# Fitting a nanobody to the strands of IscA

A site built largely from β-strands poses two chemical problems at once. Its polar groups need hydrogen-bond partners to replace displaced water, while its nonpolar side chains need a surface of matching shape. The site considered here, which also includes acidic residues, belongs to IscA, an iron-binding Fe-S cluster assembly protein from Bacillales. The binder was a nanobody (VHH).

Target sequence: MKISAEGKNYLDQILADSEVKTLRFFGVQGCCGMHLSVAIDPVQETDTVQTIEGINVAIDASIAPQLTDVKIHAEEEQGEIGLVLIGYTPTSC

Starting nanobody: QVQLQESGGGLVQAGGSLRLSCAASGSTRIYERPGWYRQAPGKQREFVAISNADSPKKAGSVKGRFTISRDNAKNTVYLQMNSLEPEDTAVYYCNVNLFFLQYWGQGTQVTVSA

Predicted structure:
């Protein structure tokens, strides 16, 4: 997993305002099976933790196979900046 | 940063009703897929309902019993829960997203007694 310069700059800003300093990737039971959730959330015991470009990333084991080639990025749309994932294919319904 | 506060949980007897509310603050727009999830002890957090598309989506186990709605003027999402069963007992979480980043509330406990 990698982070772009834009992704790092965005994450540095939003984590600076948060007591929780970890970006967590985890699975939730969706309408068609396991769906990815990405949140600023405390590390859980079953997570694999790594530091990427100074960002603490926690990955739940249930979703880890879907994240192998993912790059964390940020985009601006209509004056809003937000986190996006390059190379992630959502689970279809 | 977006902050969510769930409310309306509690203890209710089977067959009863509860209405959950989720108030959002810290953003003036962006709730593309507001929804509700729940987590029972020892289980993964699971989908209950979302209110983002032309037609809301619901989990099969709650279809016909739960109704999701929203009030954009108040930045609030509601879950009306009717005909509650003991298996509906869980912590209920509201969820919204900004792009791929998802925000979760701290949860509200719903307990349904037989």
């Amino acid at each position: 997993m990698k982070i772009s310069a834009e992704g790092k700059n965005y994450l540095d800003q939003i984590l600076a305002d948060s007591e929780v300093k970890t970006l967590r990737f985890f699975g939730v039971q969706g309408c068609c099976g396991m769906h990815l959730s990405v949140a600023i959330d405390p590390v859980q015991e079953t997570d694999t933790v790594q530091t990427i470009e100074g960002i603490n990333v926690a990955i739940d084991a249930s979703i880890a196979p879907q994240l192998t080639d993912v790059k964390i990025h940020a985009e601006e749309e209509q004056g809003e900046i937000g986190l996006v994932l390059i190379g992630y294919t959502p689970t279809s319904c | 940063q977006v902050q969510l506060q769930e409310s309306g949980g509690g203890l209710v007897q089977a067959g009863g009703s509860l209405r959950l509310s989720c108030a959002a603050s810290g953003s003036t727009r962006i709730y593309e897929r507001p929804g509700w999830y729940r987590q029972a002890p020892g289980k993964q957090r699971e989908f209950v309902a979302i209110s983002n598309a032309d037609s809301p989506k619901k989990a099969g186990s709650v279809k016909g019993r739960f109704t999701i709605s929203r009030d954009n003027a108040k930045n609030t999402v509601y879950l009306q829960m009717n005909s509650l069963e003991p298996e509906d007992t869980a912590v209920y979480y509201c969820n919204v997203n900004l792009f791929f980043l998802q925000y979760w509330g701290q949860g509200t406990q719903v307990t349904v007694s037989a």

Nothing was measured experimentally, and all structures and binding effects were computed predictions. Numbering runs sequentially along each chain, without an antibody scheme. All mutations were in the binder, each mutant being made from and compared with the parent, the best design up to then.

## Mutant 1

Q102D greatly increased predicted affinity relative to the starting design and was carried forward. In CDR3, glutamine had packed against target S37, hydrogen-bonded to it and paired its backbone with target V38. Aspartate kept both hydrogen bonds without the packing. Its short carboxylate side chain may suit the serine hydroxyl better, although the contacts did not explain so large a gain.

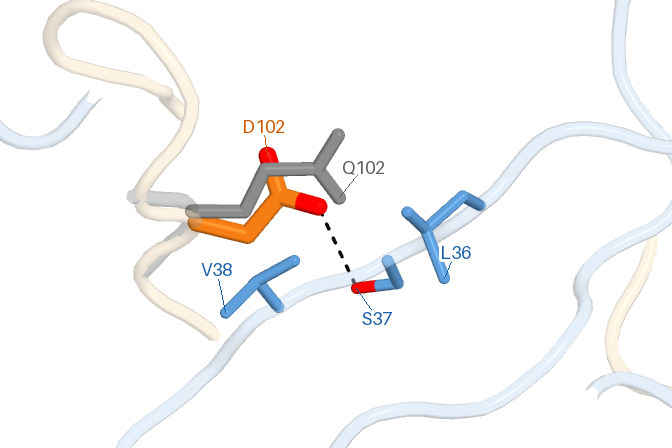
Q102D near target L36, S37 and V38, with the old side chain gray, the new one orange and target residues blue. Here and below, any dashes link polar atoms that lie close in one sampled model; the description keeps to bonds found in a majority of the models.

## Mutant 2

With R29K/F99L/L101I in place, the target was predicted to be engaged worse than by the parent. Position 29, in CDR1, lost its salt bridge to target E80. Leucine at 99 gained a backbone bond to target L83 but dropped packing on target E77, I81 and G82, while isoleucine at 101 traded target A39 for I40. Binder F100 also lost its backbone bond to target L83, suggesting that even conservative swaps can disturb neighbours.

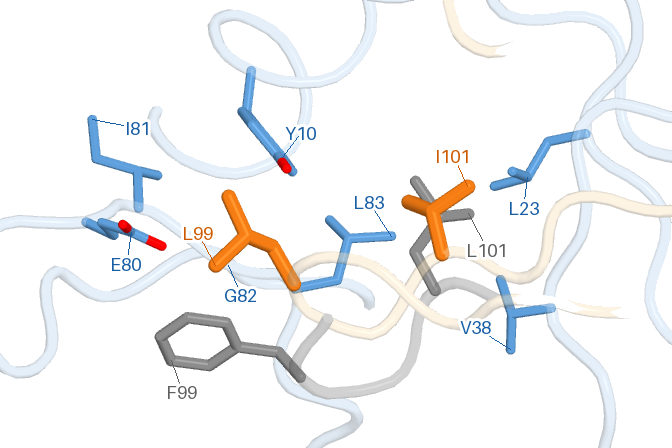
F99L/L101I near target V38, E80, I81, G82 and L83.

## Mutant 3

R29L/L98F/L101W/D102Y was predicted to be highly unfavorable for binding. No reliable binding geometry emerged. The mutant removed the side chains partnering target E80 and S37 and put three bulky aromatics into CDR3, which may have crowded the interface.

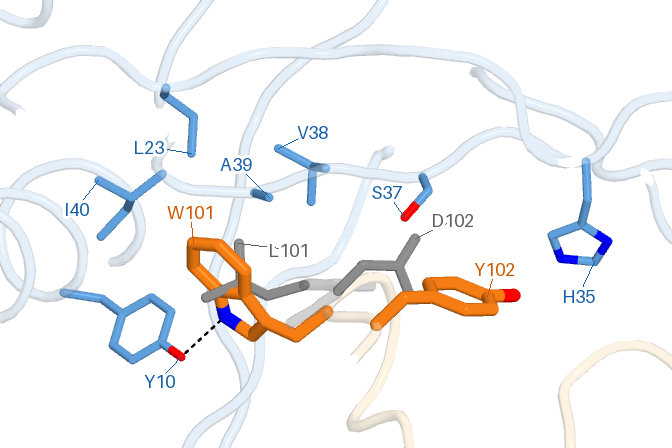
L101W/D102Y near target S37, V38, A39 and I40.

## Mutant 4

The R29M/K57Y/F99P/L101I mutant's predicted engagement faded sharply, and it could not be placed with confidence. Methionine could not preserve the salt bridge to target E80. Proline, replacing a ring that had rested on target E77 and E80 through G82, may also have distorted CDR3.

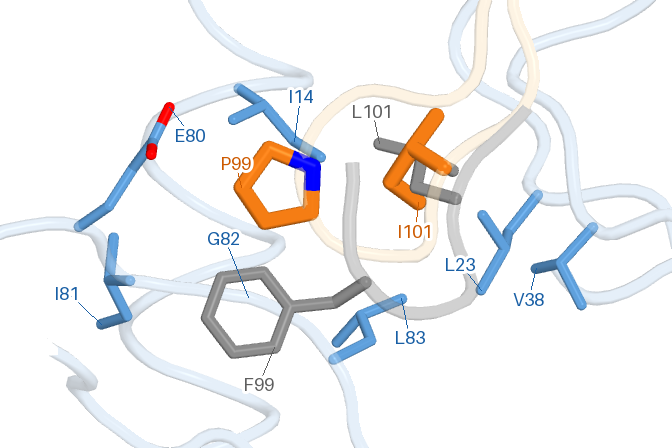
F99P/L101I near target V38, E80, I81 and L83.

## Mutant 5

With R29W/F100R/L101R, the binder was expected to bind far less avidly, and its position was uncertain. Binder F100 had packed against target V84, L85 and P90, and binder L101 against target A39 and L83. Burying two charges on such nonpolar surfaces would plausibly be costly.

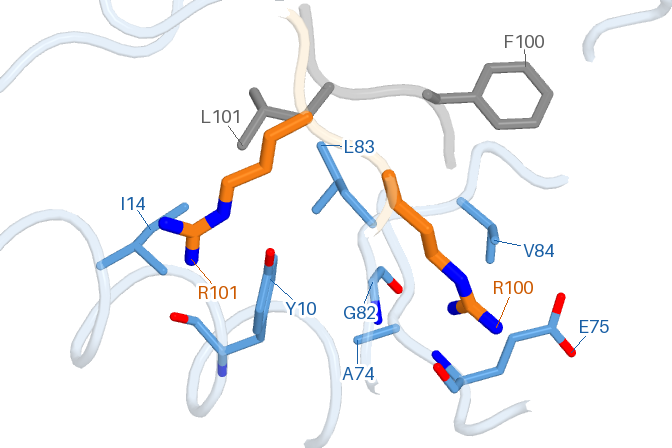
F100R/L101R overlaid on the parent's pose, near target Y10, I14, L83 and V84.

## Mutant 6

R29S/R33K/K57R/F100G increased predicted affinity and became the parent. Serine gave up the salt bridge to target E80, position 33 stayed out of contact, and arginine at 57 grazed target C31, C32 and C93.

Glycine at 100 surrendered the ring's packing and a backbone bond to target L83. Binder F99 took over that bond while shedding some packing, and binder L101 and R45 reached target I14 and F26, respectively. Glycine's flexibility may have let CDR3 settle differently, but its contribution was not isolated.

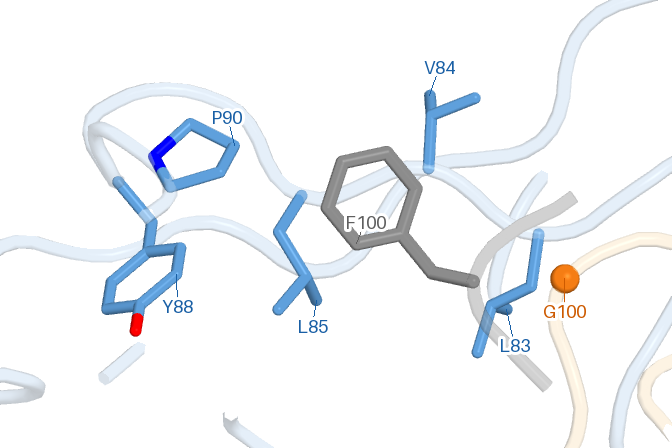
F100G near target L83, V84, L85, Y88 and P90.

## Mutant 7

With F99D in place, the modelled target was engaged about as well as by the parent, which was retained. Aspartate kept the backbone hydrogen bonds to target Y10 and L83 and packed against target I81, but brought a like charge near target E80. This tolerance suggested that the backbone at 99 mattered more than the ring.

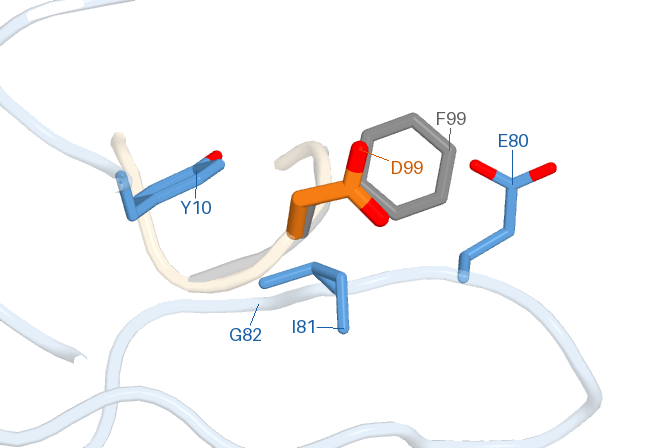
F99D near target Y10, E80, I81 and G82.

## Mutant 8

R57L/F99L/L101S was computed to be very unfavorable for binding, with no dependable arrangement of the complex. Binder L101 had nestled against target I14, V38 and L83. Small, polar serine would cover that hydrophobic patch poorly, though the other mutations may have contributed.

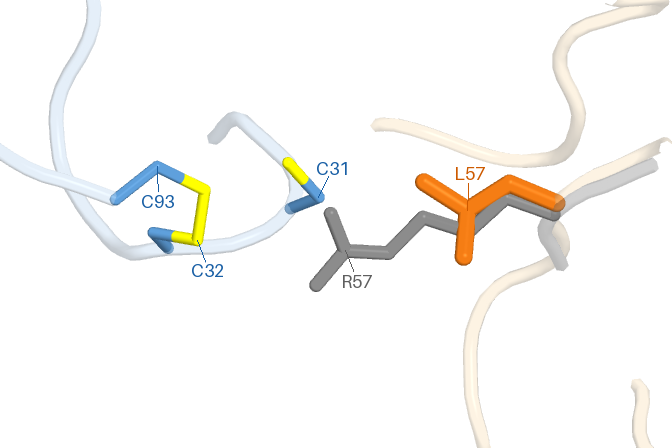
R57L overlaid on the parent's pose, near target C31, C32 and C93.

## Mutant 9

The R57S/F99L/L101Y mutant's predicted engagement fell steeply, leaving its contacts unresolved. Position 57 had only brushed the target's cysteines, so a likelier cause was tyrosine's large, hydroxyl-bearing ring fitting poorly where binder L101 had sat.

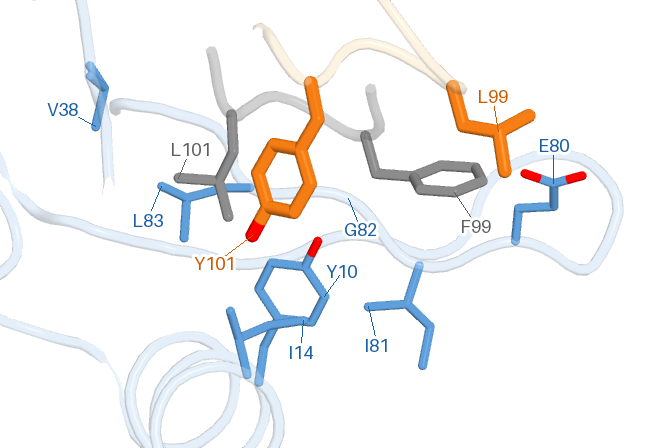
F99L/L101Y overlaid on the parent's pose, near target I14, V38, E80 and L83.

## Mutant 10

With A53G/N97Y/F99R, the binder was predicted to bind more avidly, and this mutant became the parent. Arginine at 99 preserved the backbone bonds to target Y10 and L83 and turned packing against target E80 into a salt bridge. Charge pairing was a plausible source of the gain, although positions 53 and 97, without steady contacts before or after, could have acted indirectly.

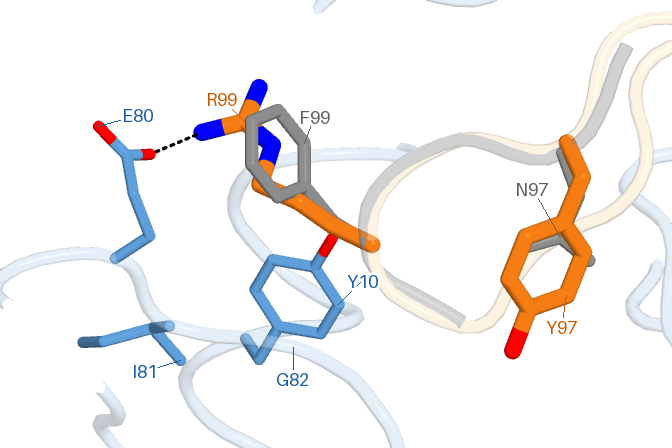
N97Y/F99R with target Y10, E80, I81 and G82.

## Mutant 11

R99V/L101S/Y103Q greatly decreased predicted affinity relative to the parent, and no trustworthy pose resulted. The mutant lacked both the charge facing target E80 and the leucine covering the hydrophobic patch. Binder Y103 had only skimmed target I14, so its loss probably mattered less.

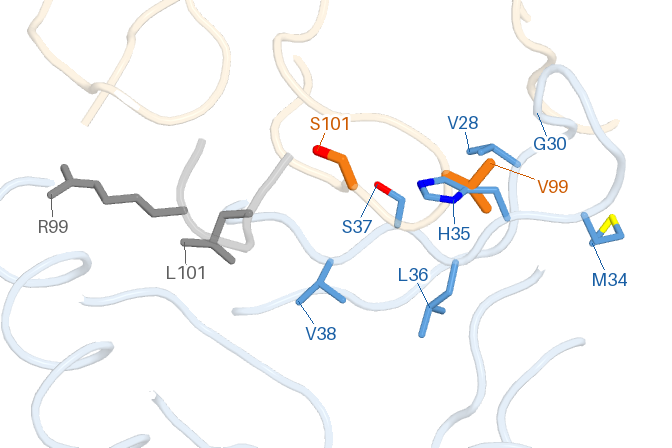
R99V/L101S overlaid on the parent's pose, with target M34, L36, S37 and V38.

## Mutant 12

With R57L/R99E/L101R in place, predicted engagement was far worse than the parent's, and the binder's placement was unclear. Glutamate could repel target E80, but aspartate at 99 had been tolerated earlier. Putting a charge against target I14, V38 and L83 through position 101 seemed the stronger explanation.

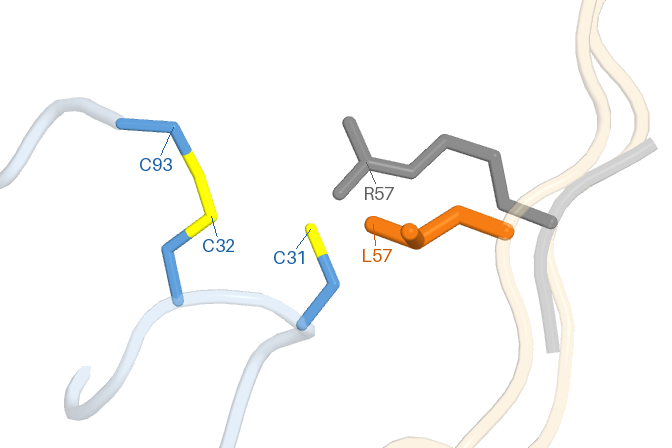
R57L overlaid on the parent's pose, beside target C31, C32 and C93.

## Mutant 13

T28V/S29G/P56L/R57D was predicted to be roughly neutral for binding and was not kept. Positions 28, 29 and 56 made no lasting contact in either form. Aspartate at 57, in CDR2, lost arginine's faint touch on the target's cysteines, suggesting that it had been worth little.

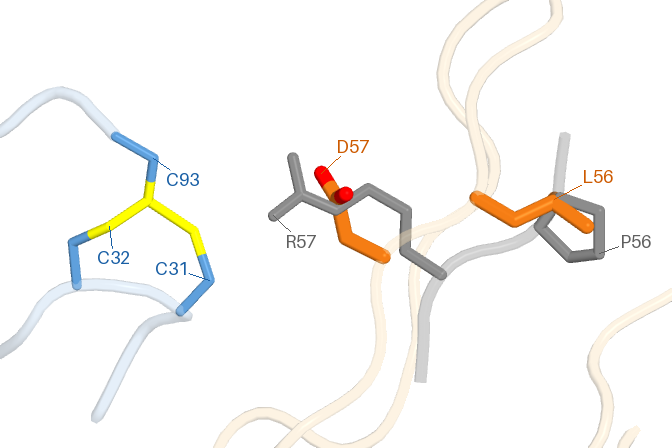
P56L/R57D with target C31, C32 and C93.

## Mutant 14

The N52E/P56I/K58Y mutant's predicted engagement remained about steady, and the parent stayed. None of these CDR2 positions held the target before or after, consistent with their tolerating changes in charge and shape.

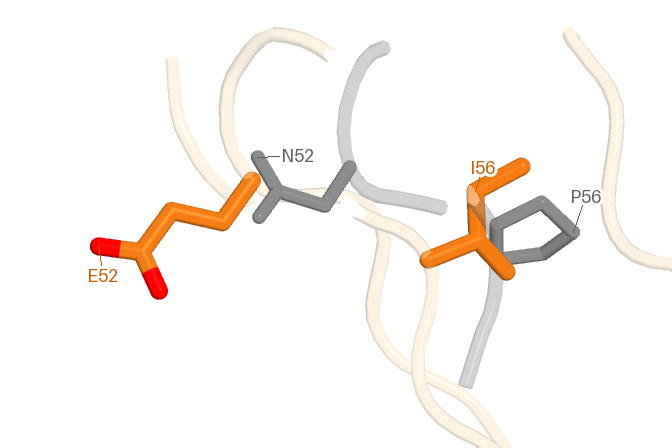
N52E/P56I, with no target residue close enough to draw.

## Mutant 15

With R99L/G100A/L101Y/D102Q, the binder was expected to bind much less avidly, and no convincing complex emerged. This rewrite of CDR3 removed the charge paired with target E80, replaced the leucine on the hydrophobic patch and reversed the favorable mutation beside target S37. Those possible costs could not be separated.

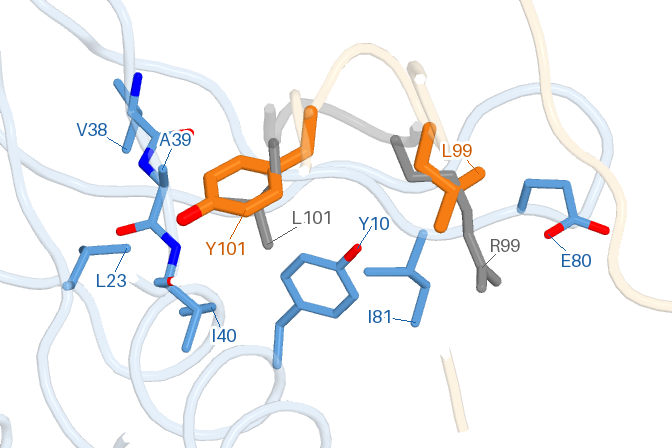
R99L/L101Y overlaid on the parent's pose, near target Y10, V38 and E80.

## Mutant 16

R57Y/G100V/Y103F decreased predicted affinity relative to the parent. Valine packed against target V38, L83 and L85, where glycine had made little contact. Binder R99 gained contacts with target G82 and the E80 backbone but lost its bond to target Y10, and positions 57 and 103 lost their light contacts. The added packing may have displaced the loop from a better arrangement.

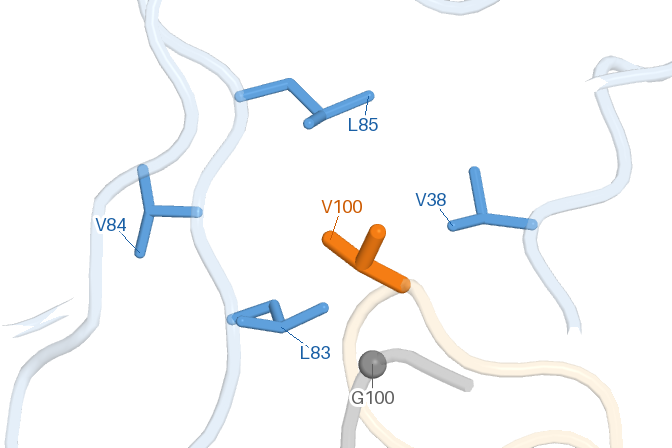
G100V near target V38, L83, V84 and L85.

## Mutant 17

With G100D/L101W/D102P/Y103N in place, the target was predicted to be engaged worse than by the parent. The pose shifted, and tryptophan left target I14 to spread over target V38, I72 and L83 through L85. Proline, lacking a backbone NH and a polar side chain, lost the hydrogen bonds to target V38 and S37. Positions 100 and 103 lost contact, and binder R99 released target Y10. Broader packing and a new bond from binder S27 to target E80 apparently did not compensate.

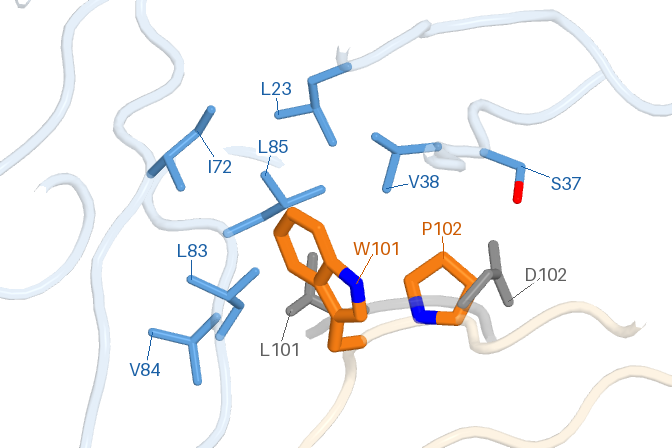
L101W/D102P with the old binder overlaid on the new pose, near target S37, V38, I72 and L83.

## Mutant 18

I30N/P34V/K58Y was predicted to be favorable for binding and was kept. None of these CDR1 and CDR2 positions touched the target steadily before or after, so the contacts did not explain the gain. An effect on loop shape was one possibility.

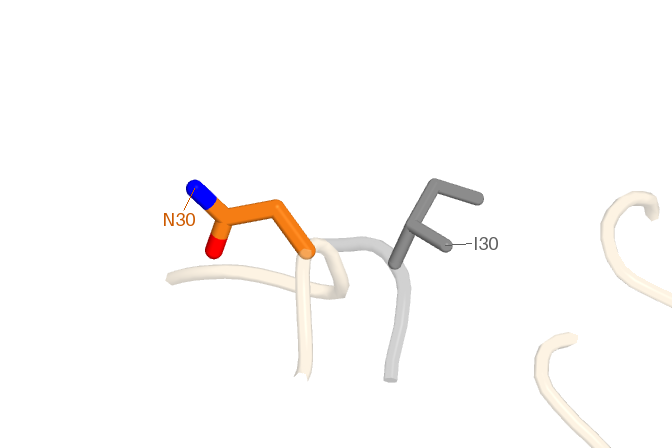
I30N, with no target residue close enough to draw.

## The final design and what this target wants

Mutant 18 was the best design overall, predicted to bind far better than the start through a confidently modelled interface. It carried R29S/I30N/R33K/P34V/A53G/K57R/K58Y/N97Y/F99R/F100G/Q102D.

Final nanobody: QVQLQESGGGLVQAGGSLRLSCAASGSTSNYEKVGWYRQAPGKQREFVAISNGDSPRYAGSVKGRFTISRDNAKNTVYLQMNSLEPEDTAVYYCNVYLRGLDYWGQGTQVTVSA

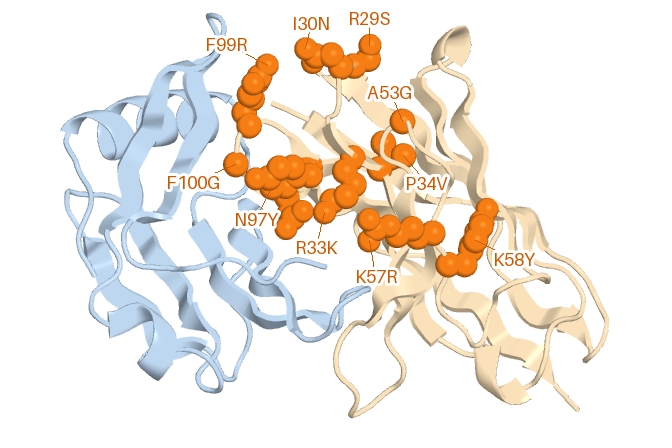
The final complex, with the target pale blue, the binder pale orange and side chains differing from the start as orange spheres.

The predictions favored an interface shared between CDR3 and the framework. Binder R45 and F47 paired their backbones with target Q29, binder Y37 packed against target V28, and binder W104 covered target F26 and V28. These framework residues were never varied.

In CDR3, the clearest preference was for aspartate at 102, bonded to target S37 and V38. Leucine at 101 appeared to suit target I14, V38 and L83, since every mutant replacing it fared worse, though none changed it alone. Position 99 supplied backbone bonds to target Y10 and L83 and tolerated different side chains. Arginine there belonged to an improved mutant, although its salt bridge to target E80 had become simple packing in the final model. Glycine at 100 was likewise favored in combination.

The predictions argued against combinations that put charged, small polar, β-branched or aromatic residues at 101, and against trading CDR3's established hydrogen bonds for extra bulk.